# A nanobody against a Bradyrhizobium response regulator

The target was a response regulator transcription factor from Bradyrhizobium liaoningense, possibly a single domain of it.

Target sequence: MAAGRVAICPEISEAIARSRLQDDASVIDTLSPREFEILRMLLDGRSAEEIAAAFNLSPKTVSNYHYAIKSKLGVSSDVELVLFGLRSSLIALVEERKH

Starting nanobody, numbered sequentially rather than by an antibody scheme: DVQLVESGGGLVQAGGSLRVSCAASGRTFSNYIMGWFRQAPGKEREFVAAITIFGLSTYYADSVKGRFTISRDSAKNTVYLQMNSLKPEDTAVYYCAAMRPPFDPDRLGPEEFDYWGQGTQVTVSS

Computed backbone of the complex, before any changes:
Amino acid sequence: MAAGRVAICPEISEAIARSRLQDDASVIDTLSPREFEILRMLLDGRSAEEIAAAFNLSPKTVSNYHYAIKSKLGVSSDVELVLFGLRSSLIALVEERKH
Amino acid sequence: DVQLVESGGGLVQAGGSLRVSCAASGRTFSNYIMGWFRQAPGKEREFVAAITIFGLSTYYADSVKGRFTISRDSAKNTVYLQMNSLKPEDTAVYYCAAMRPPFDPDRLGPEEFDYWGQGTQVTVSS
């Protein structure tokens, strides 16, 4: 049985999601423009190598950005980083296709 | 404004268990790192545990690792500290605390936390 499945949106409560979205915007505003660009690439699934190449950065510098972004968003893992992206609407779930 | 209210303290025998809770109000705490501190008479307030905004990363003082568990319930805007195998040395006032990012797990002193509850007394008898 598929209890709790949502056909269009995540199962997150819309009222709670809206309140958290406002708070998330405040936290996102603490990122530098470069940090935000790197965040977008991380959420798009780009590798550290792709990010390093795109910005002409060393692997260590990308690692430092990755750590700094997680620190500023209040998370400590990549799983949490993706959860932040979903909650803040920087990424969205793809609608389920019927076949 | 943000308010933090602890509950669940009390008297417990050594080896026993106790769970303290911290209810947050005034706004959602979805972007706050939550923590527990404690202060015994005549001692400085010391770090006990912290938990990240989604509850997936937790941090503990060495003195409580393996015995205490921090958790949070975002829907209830509440954080918990489950204390097992309690020792008389755990006797203290336990404080709930909250901070906004940035978060550094290597810097979890009381000066990093912006909001504090009034505390709940935990007394462990021998």
């Amino acid at each position: 049985m598929a209890a709790g499945r949502v056909a269009i949106c995540p199962e997150i409560s819309e009222a709670i999601a809206r309140s958290r979205l406002q708070d998330d915007a405040s936290v996102i505003d603490t990122l530098s423009p470069r940090e935000f660009e790197i965040l977008r690439m991380l959420l798009d699934g780009r590798s550290a190598e792709e990010i390093a190449a795109a910005f002409n950065l060393s692997p260590k510098t990308v690692s430092n950005y990755h750590y700094a972004i997680k620190s500023k968003l209040g998370v400590s893992s990549d799983v949490e980083l993706v959860l932040f992206g979903l909650r803040s609407s920087l990424i969205a779930l793809v609608e389920e296709r019927k076949h | 404004d943000v308010q933090l209210v602890e509950s669940g303290g009390g008297l417990v025998q050594a080896g026993g268990s106790l769970r303290v809770s911290c209810a947050a109000s005034g706004r959602t705490f979805s972007n706050y790192i939550m923590g527990w501190f404690r202060q015994a008479p005549g001692k400085e307030r010391e770090f006990v545990a912290a938990i990240t905004i989604f509850g997936l990363s937790t941090y503990y003082a060495d003195s409580v690792k393996g015995r205490f568990t921090i958790s949070r319930d975002s829907a209830k805007n509440t954080v918990y500290l489950q204390m097992n195998s309690l020792k008389p040395e755990d006797t203290a006032v336990y404080y709930c605390a909250a901070m906004r990012p940035p978060f550094d797990p290597d810097r979890l002193g009381p000066e990093e936390f912006d909001y504090w509850g009034q505390g709940t007394q935990v007394t462990v008898s021998s």

All structures were computed, and every statement about binding is a prediction from a modelled interface, not a measurement.

## Position 31 and the CDR3 loop

The first step was Asn31→Lys + Asp104→Phe. In the starting binder, the initial parent, Asn31 hydrogen-bonded to the target's Asp23, Asp24 and Arg87 and lay against Val27, while Asp104 hydrogen-bonded to Tyr67. The swaps weakened predicted binding and were dropped. Lys31 made a salt bridge with the target's Asp23, and Phe104 rested on Tyr67 and Ser71, but these gains apparently did not repay the lost hydrogen bonds.

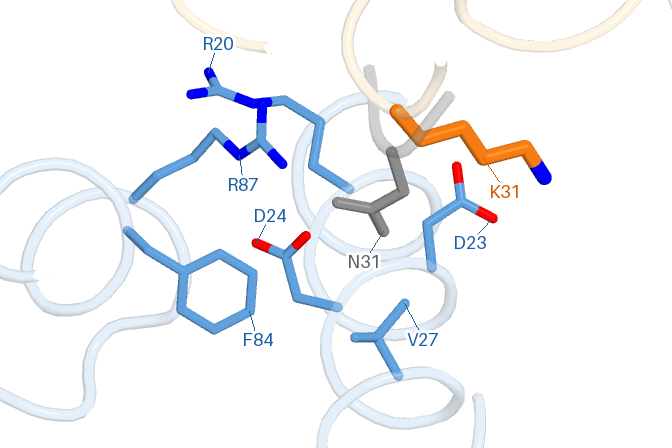
Asn31→Lys near the target's Asp23, Asp24 and Arg87, with the old side chain gray, the new one orange and target residues blue. Here and below, any dashes link polar atoms that lie close in one sampled model; only those that persist from model to model count as bonds in the text.

Asn31→Trp + Phe103→Val replaced the same asparagine and a residue whose backbone hydrogen-bonded to the target's Ser71. In this model, the pair appeared to leave the binder far worse at binding. No reliable pose emerged, so neither swap could be singled out, and the parent stayed.

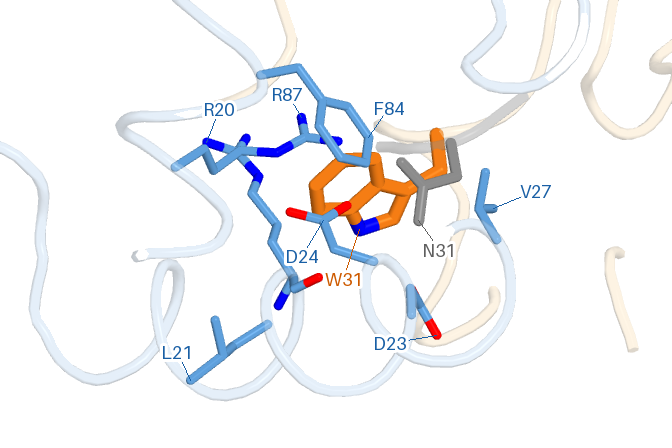
Asn31→Trp, overlaid on the parent's pose, near the target's Asp23, Asp24 and Val27.

Pro102 lay against the target's Lys72, and Asp104 bonded to Tyr67. With Pro102→Ile + Asp104→Asn, the binder ended up with poorer predicted binding, and the pair was discarded. Ile102 reached the target's Ser71 as well as Lys72, but Asn104 only grazed Tyr67. Losing that hydrogen bond, or proline's stiffness, may have unsettled the fit.

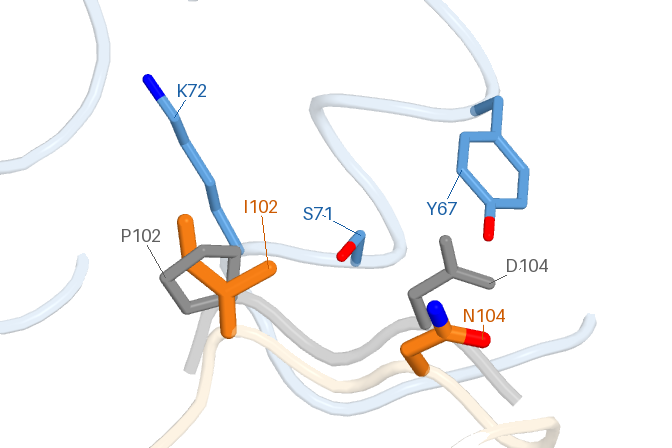
Pro102→Ile + Asp104→Asn beside the target's Tyr67, Ser71 and Lys72.

The next change was Phe103→Leu alone, at the backbone link to the target's Ser71. The modelled hold became much looser, with no dependable pose, and the swap was not kept. Leucine can make the same backbone bonds, so the contacts did not explain this.

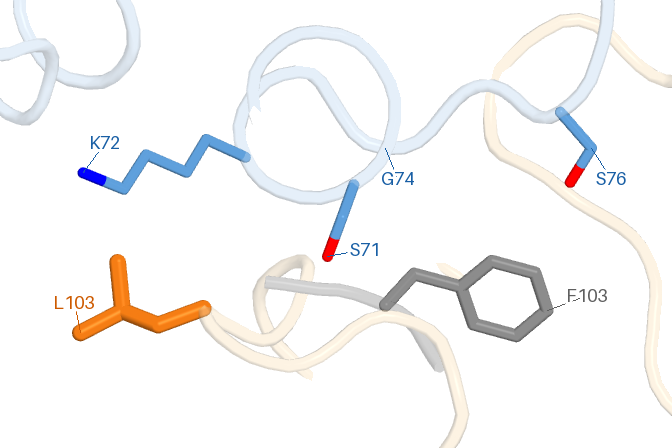
Phe103→Leu, overlaid on the parent's pose, near the target's Ser71, Gly74 and Ser76.

Phe103→Ile put a β-branched side chain at that same link. It greatly weakened predicted binding and was also dropped. The complex again could not be placed with confidence, suggesting that this parent's loop was sensitive to losing the ring.

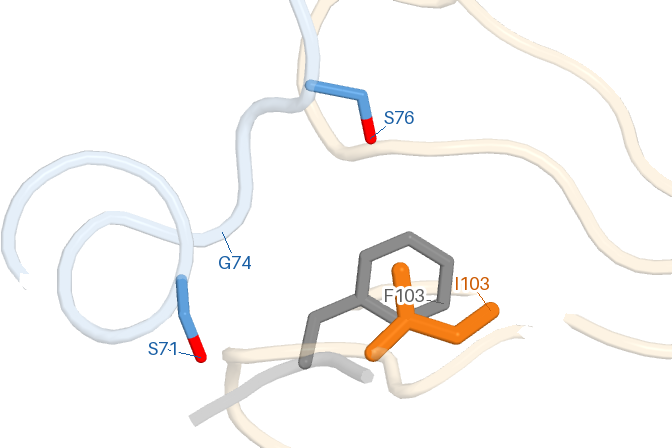
Phe103→Ile, overlaid on the parent's pose, near the target's Ser71, Gly74 and Ser76.

## CDR1 and the neighbouring loops

Ser30→Trp enlarged a residue whose backbone hydrogen-bonded to the target's Arg87. In the model, it left the binder worse at binding, so serine stayed. Trp30 retained the bond and lay against the target's Arg20, Asp24 and Arg87. Covering charged groups with a large ring may have cost more in lost hydration than it earned.

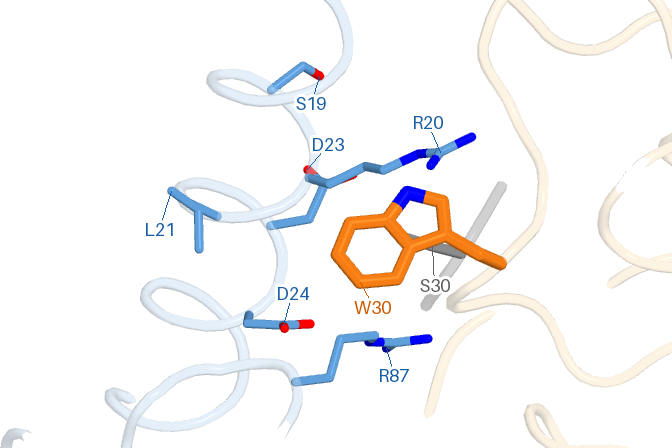
Ser30→Trp among the target's Arg20, Asp24 and Arg87.

Ile53→Leu + Pro101→Gly altered two residues flanking the target's Gly74: Ile53 also touched Val75 and Phe84, and Pro101 touched Lys72 and Leu73. The binder was predicted to bind far worse, and the parent remained. No trustworthy pose was found. Either a reshaped hydrophobic contact or a floppier CDR3 could have been responsible.

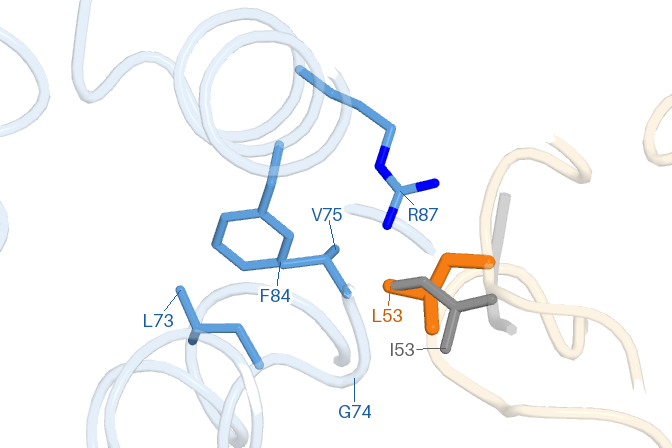
Ile53→Leu near the target's Gly74, Val75 and Phe84.

Then came Thr28→Ser + Met99→Lys. Thr28 only brushed the target's Ser19, Arg20 and Asp23, and Met99 had no lasting contact. The computed hold tightened, and this design became the parent. Ser28 settled against the target's Ile16 and made a backbone hydrogen bond to Ser19, which the binder's Arg27 now touched too. The smaller side chain may have let CDR1 sit closer, though Lys99, still without steady contact, could have helped indirectly.

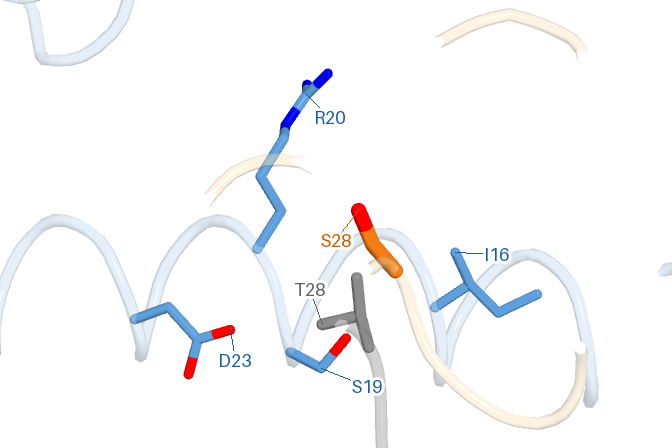
Thr28→Ser beside the target's Ile16, Ser19, Arg20 and Asp23.

Arg27→Tyr + Ser57→Leu removed an arginine salt-bridged to the target's Asp23 and a serine hydrogen-bonded to Ser76 and Glu80. The pair sharply weakened predicted binding and was dropped. The pose became uncertain, plausibly because polar links were lost in separate loops at once.

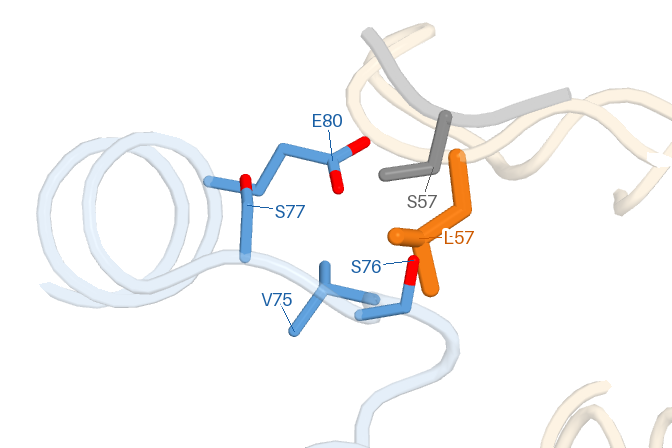
Ser57→Leu, overlaid on the parent's pose, near the target's Ser76 and Glu80.

Arg27→Ser + Asn31→Trp removed the same salt bridge along with Asn31, which in this parent touched the target's Asp23 and bonded to Asp24. The model showed a binder far worse at binding, and neither swap was kept. No convincing pose formed. The acidic patch probably needed its polar partners, although neither swap was tested alone.

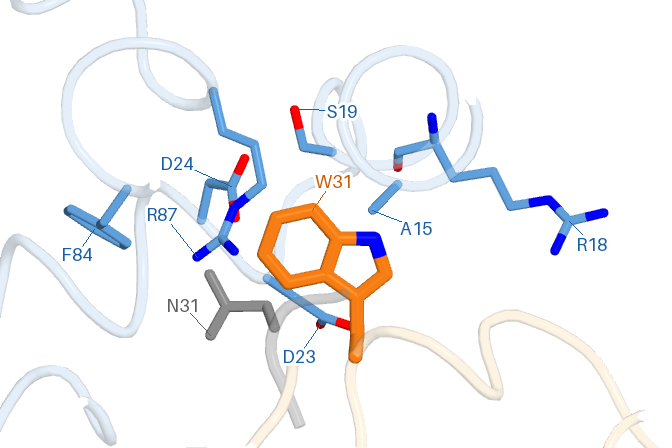
Asn31→Trp near the target's Asp23, Asp24 and Arg87.

## CDR3 and CDR2 along the Ser71 to Glu80 stretch

Phe103→Leu + Phe113→Tyr followed. Phe103 now lay against the target's Gly74 and Ser76 besides bonding to Ser71, while Phe113 had no stable contact. The binder ended up with better predicted binding and became the new parent. Leu103 preserved the Ser71 bonds and the Gly74 contact, and the binder's Ser28 and Ser30 gained contact with the target's Arg20. Since leucine had fared badly alone, its effect seemed to depend on the background. Tyr113, which stayed off the target, or the swaps inherited at 28 and 99 may have supported the loop.

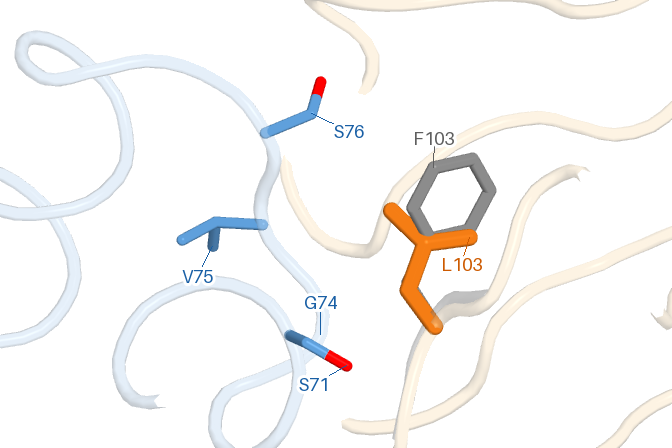
Phe103→Leu beside the target's Ser71, Gly74 and Ser76.

The next change was Leu56→Trp + Pro102→Leu. Leu56 rested on the target's Val79 and Glu80, and Pro102 just skimmed Ser71 and Lys72. The predicted hold was far looser, and both were discarded. With no reliable pose to inspect, crowding by tryptophan and loss of proline's rigidity both remained possible causes.

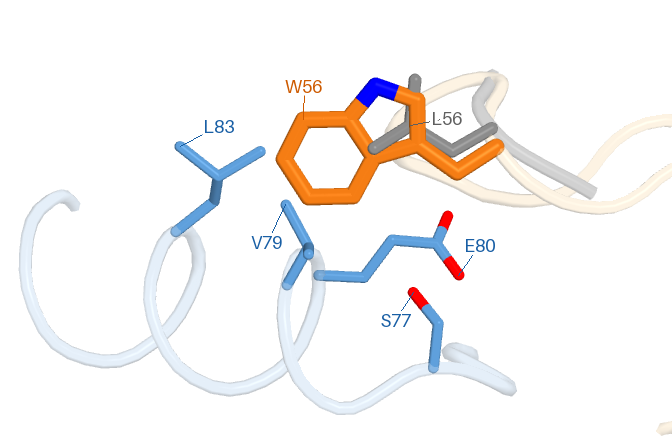
Leu56→Trp, overlaid on the parent's pose, near the target's Val79, Glu80 and Leu83.

## The rim of the interface in CDR1 and CDR2

Ser28→Gln lengthened a residue that touched the target's Ile16 and Arg20 and bonded through its backbone to Ser19. It weakened predicted binding, so serine stayed. Gln28 kept only the Ile16 contact, and the binder's Arg27 and Ser30 slipped from the target's Ser19 and Arg20. The longer side chain probably held CDR1 away from the helix.

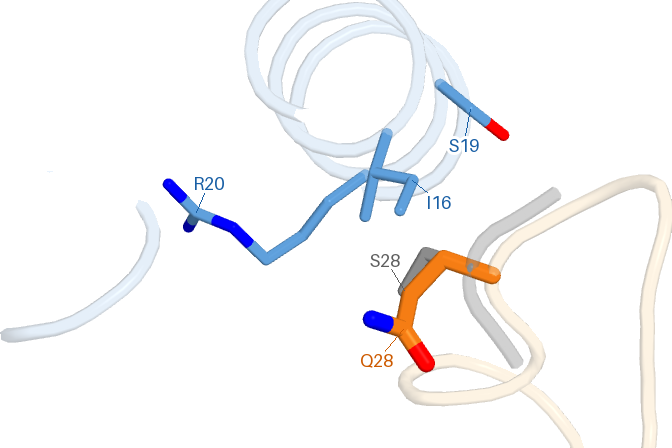
Ser28→Gln beside the target's Ile16, Ser19 and Arg20.

Tyr59→Asn shortened a side chain that hydrogen-bonded to the target's Ser76. In this model, it appeared to leave the binder worse at binding, and it was dropped. Asn59 made no lasting contact, presumably being too short to span the gap.

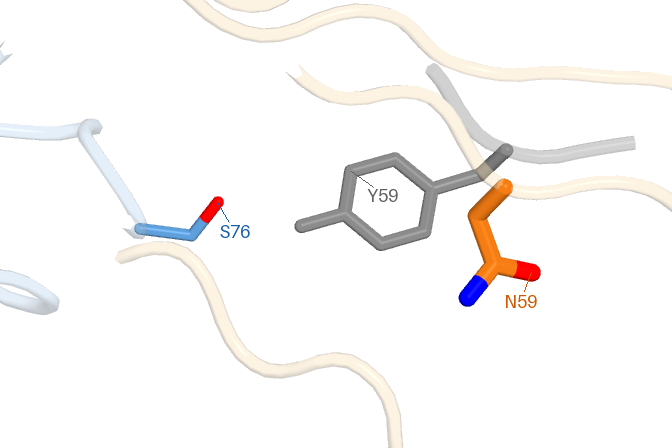
Tyr59→Asn near the target's Ser76.

As for Leu56→Thr, at the contact with the target's Val79 and Glu80, the binder ended up with weaker predicted binding, and leucine stayed. Thr56 added a hydrogen bond to Glu80 but left Val79, and the binder's Ile53 lost its backbone bond to the target's Gly74. Hydrophobic contact seemed worth more here than another polar link.

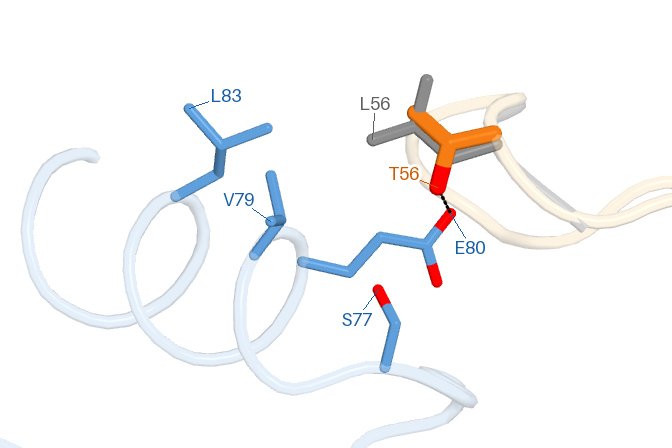
Leu56→Thr beside the target's Val79, Glu80 and Leu83.

Asn31→Thr changed the residue touching the target's Asp23 and bonded to Asp24. The modelled hold grew tighter, and this design became the parent. Thr31 kept those contacts, touched the target's Val27 and hydrogen-bonded to Arg87, although the binder's Arg100 gave up some contact with Asp23. A compact side chain with both a hydroxyl and a methyl group probably suited this mixed polar and hydrophobic spot.

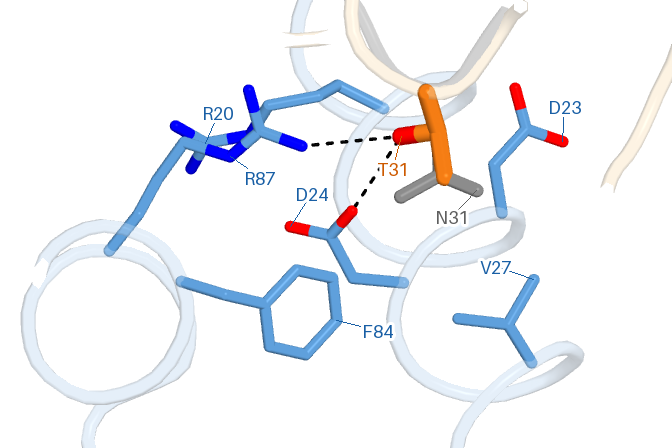
Asn31→Thr among the target's Asp23, Asp24, Val27 and Arg87.

Ser28→Asp + Ser57→Ile replaced the serine against the target's Ile16, Ser19 and Arg20 and the serine bonded to Ser76. The pair greatly weakened predicted binding and was not kept. No credible pose resulted. A charge beside the target's Ile16, or the loss of the binder's hydroxyl at 57, may have been to blame.

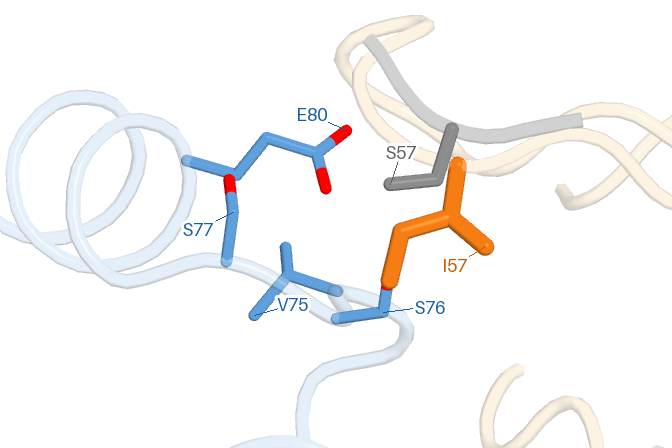
Ser57→Ile, overlaid on the parent's pose, near the target's Ser76 and Glu80.

## The whole interface

The best design carried Thr28→Ser + Asn31→Thr + Met99→Lys + Phe103→Leu + Phe113→Tyr. It was predicted to bind far better than the start, with a confidently modelled interface.

Final sequence: DVQLVESGGGLVQAGGSLRVSCAASGRSFSTYIMGWFRQAPGKEREFVAAITIFGLSTYYADSVKGRFTISRDSAKNTVYLQMNSLKPEDTAVYYCAAKRPPLDPDRLGPEEYDYWGQGTQVTVSS

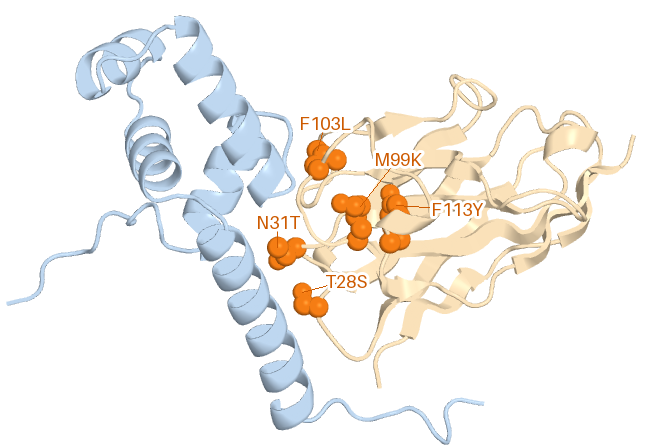
The whole final complex, with the target pale blue, the binder pale orange and the side chains that differ from the start as orange spheres.

Against the target's charged helix, the predictions favored arginines at binder positions 27 and 100, paired with Asp23, and small polar residues between them: serine at 28 and 30, and threonine at 31.

In CDR2, the favored design set hydrophobic Ile53, Phe54 and Leu56 against the target's Val75, Val79, Leu83 and Phe84. Hydroxyl-bearing Thr52, Ser57 and Tyr59 supplied hydrogen bonds to the target's Glu80 and Ser76. In CDR3, Pro101 lay against the target's Leu73 and Gly74, and the backbone at 103 bonded to Ser71, with leucine tolerated only alongside other swaps.

The predictions argued against bulk at binder positions 28 and 30 and against shorter polar residues at 56 and 59. Less certainly, because the swaps came in pairs, they disfavored large residues at 31, hydrophobic ones at 57, and the loss of Arg27, Asp104 or the prolines at 101 and 102.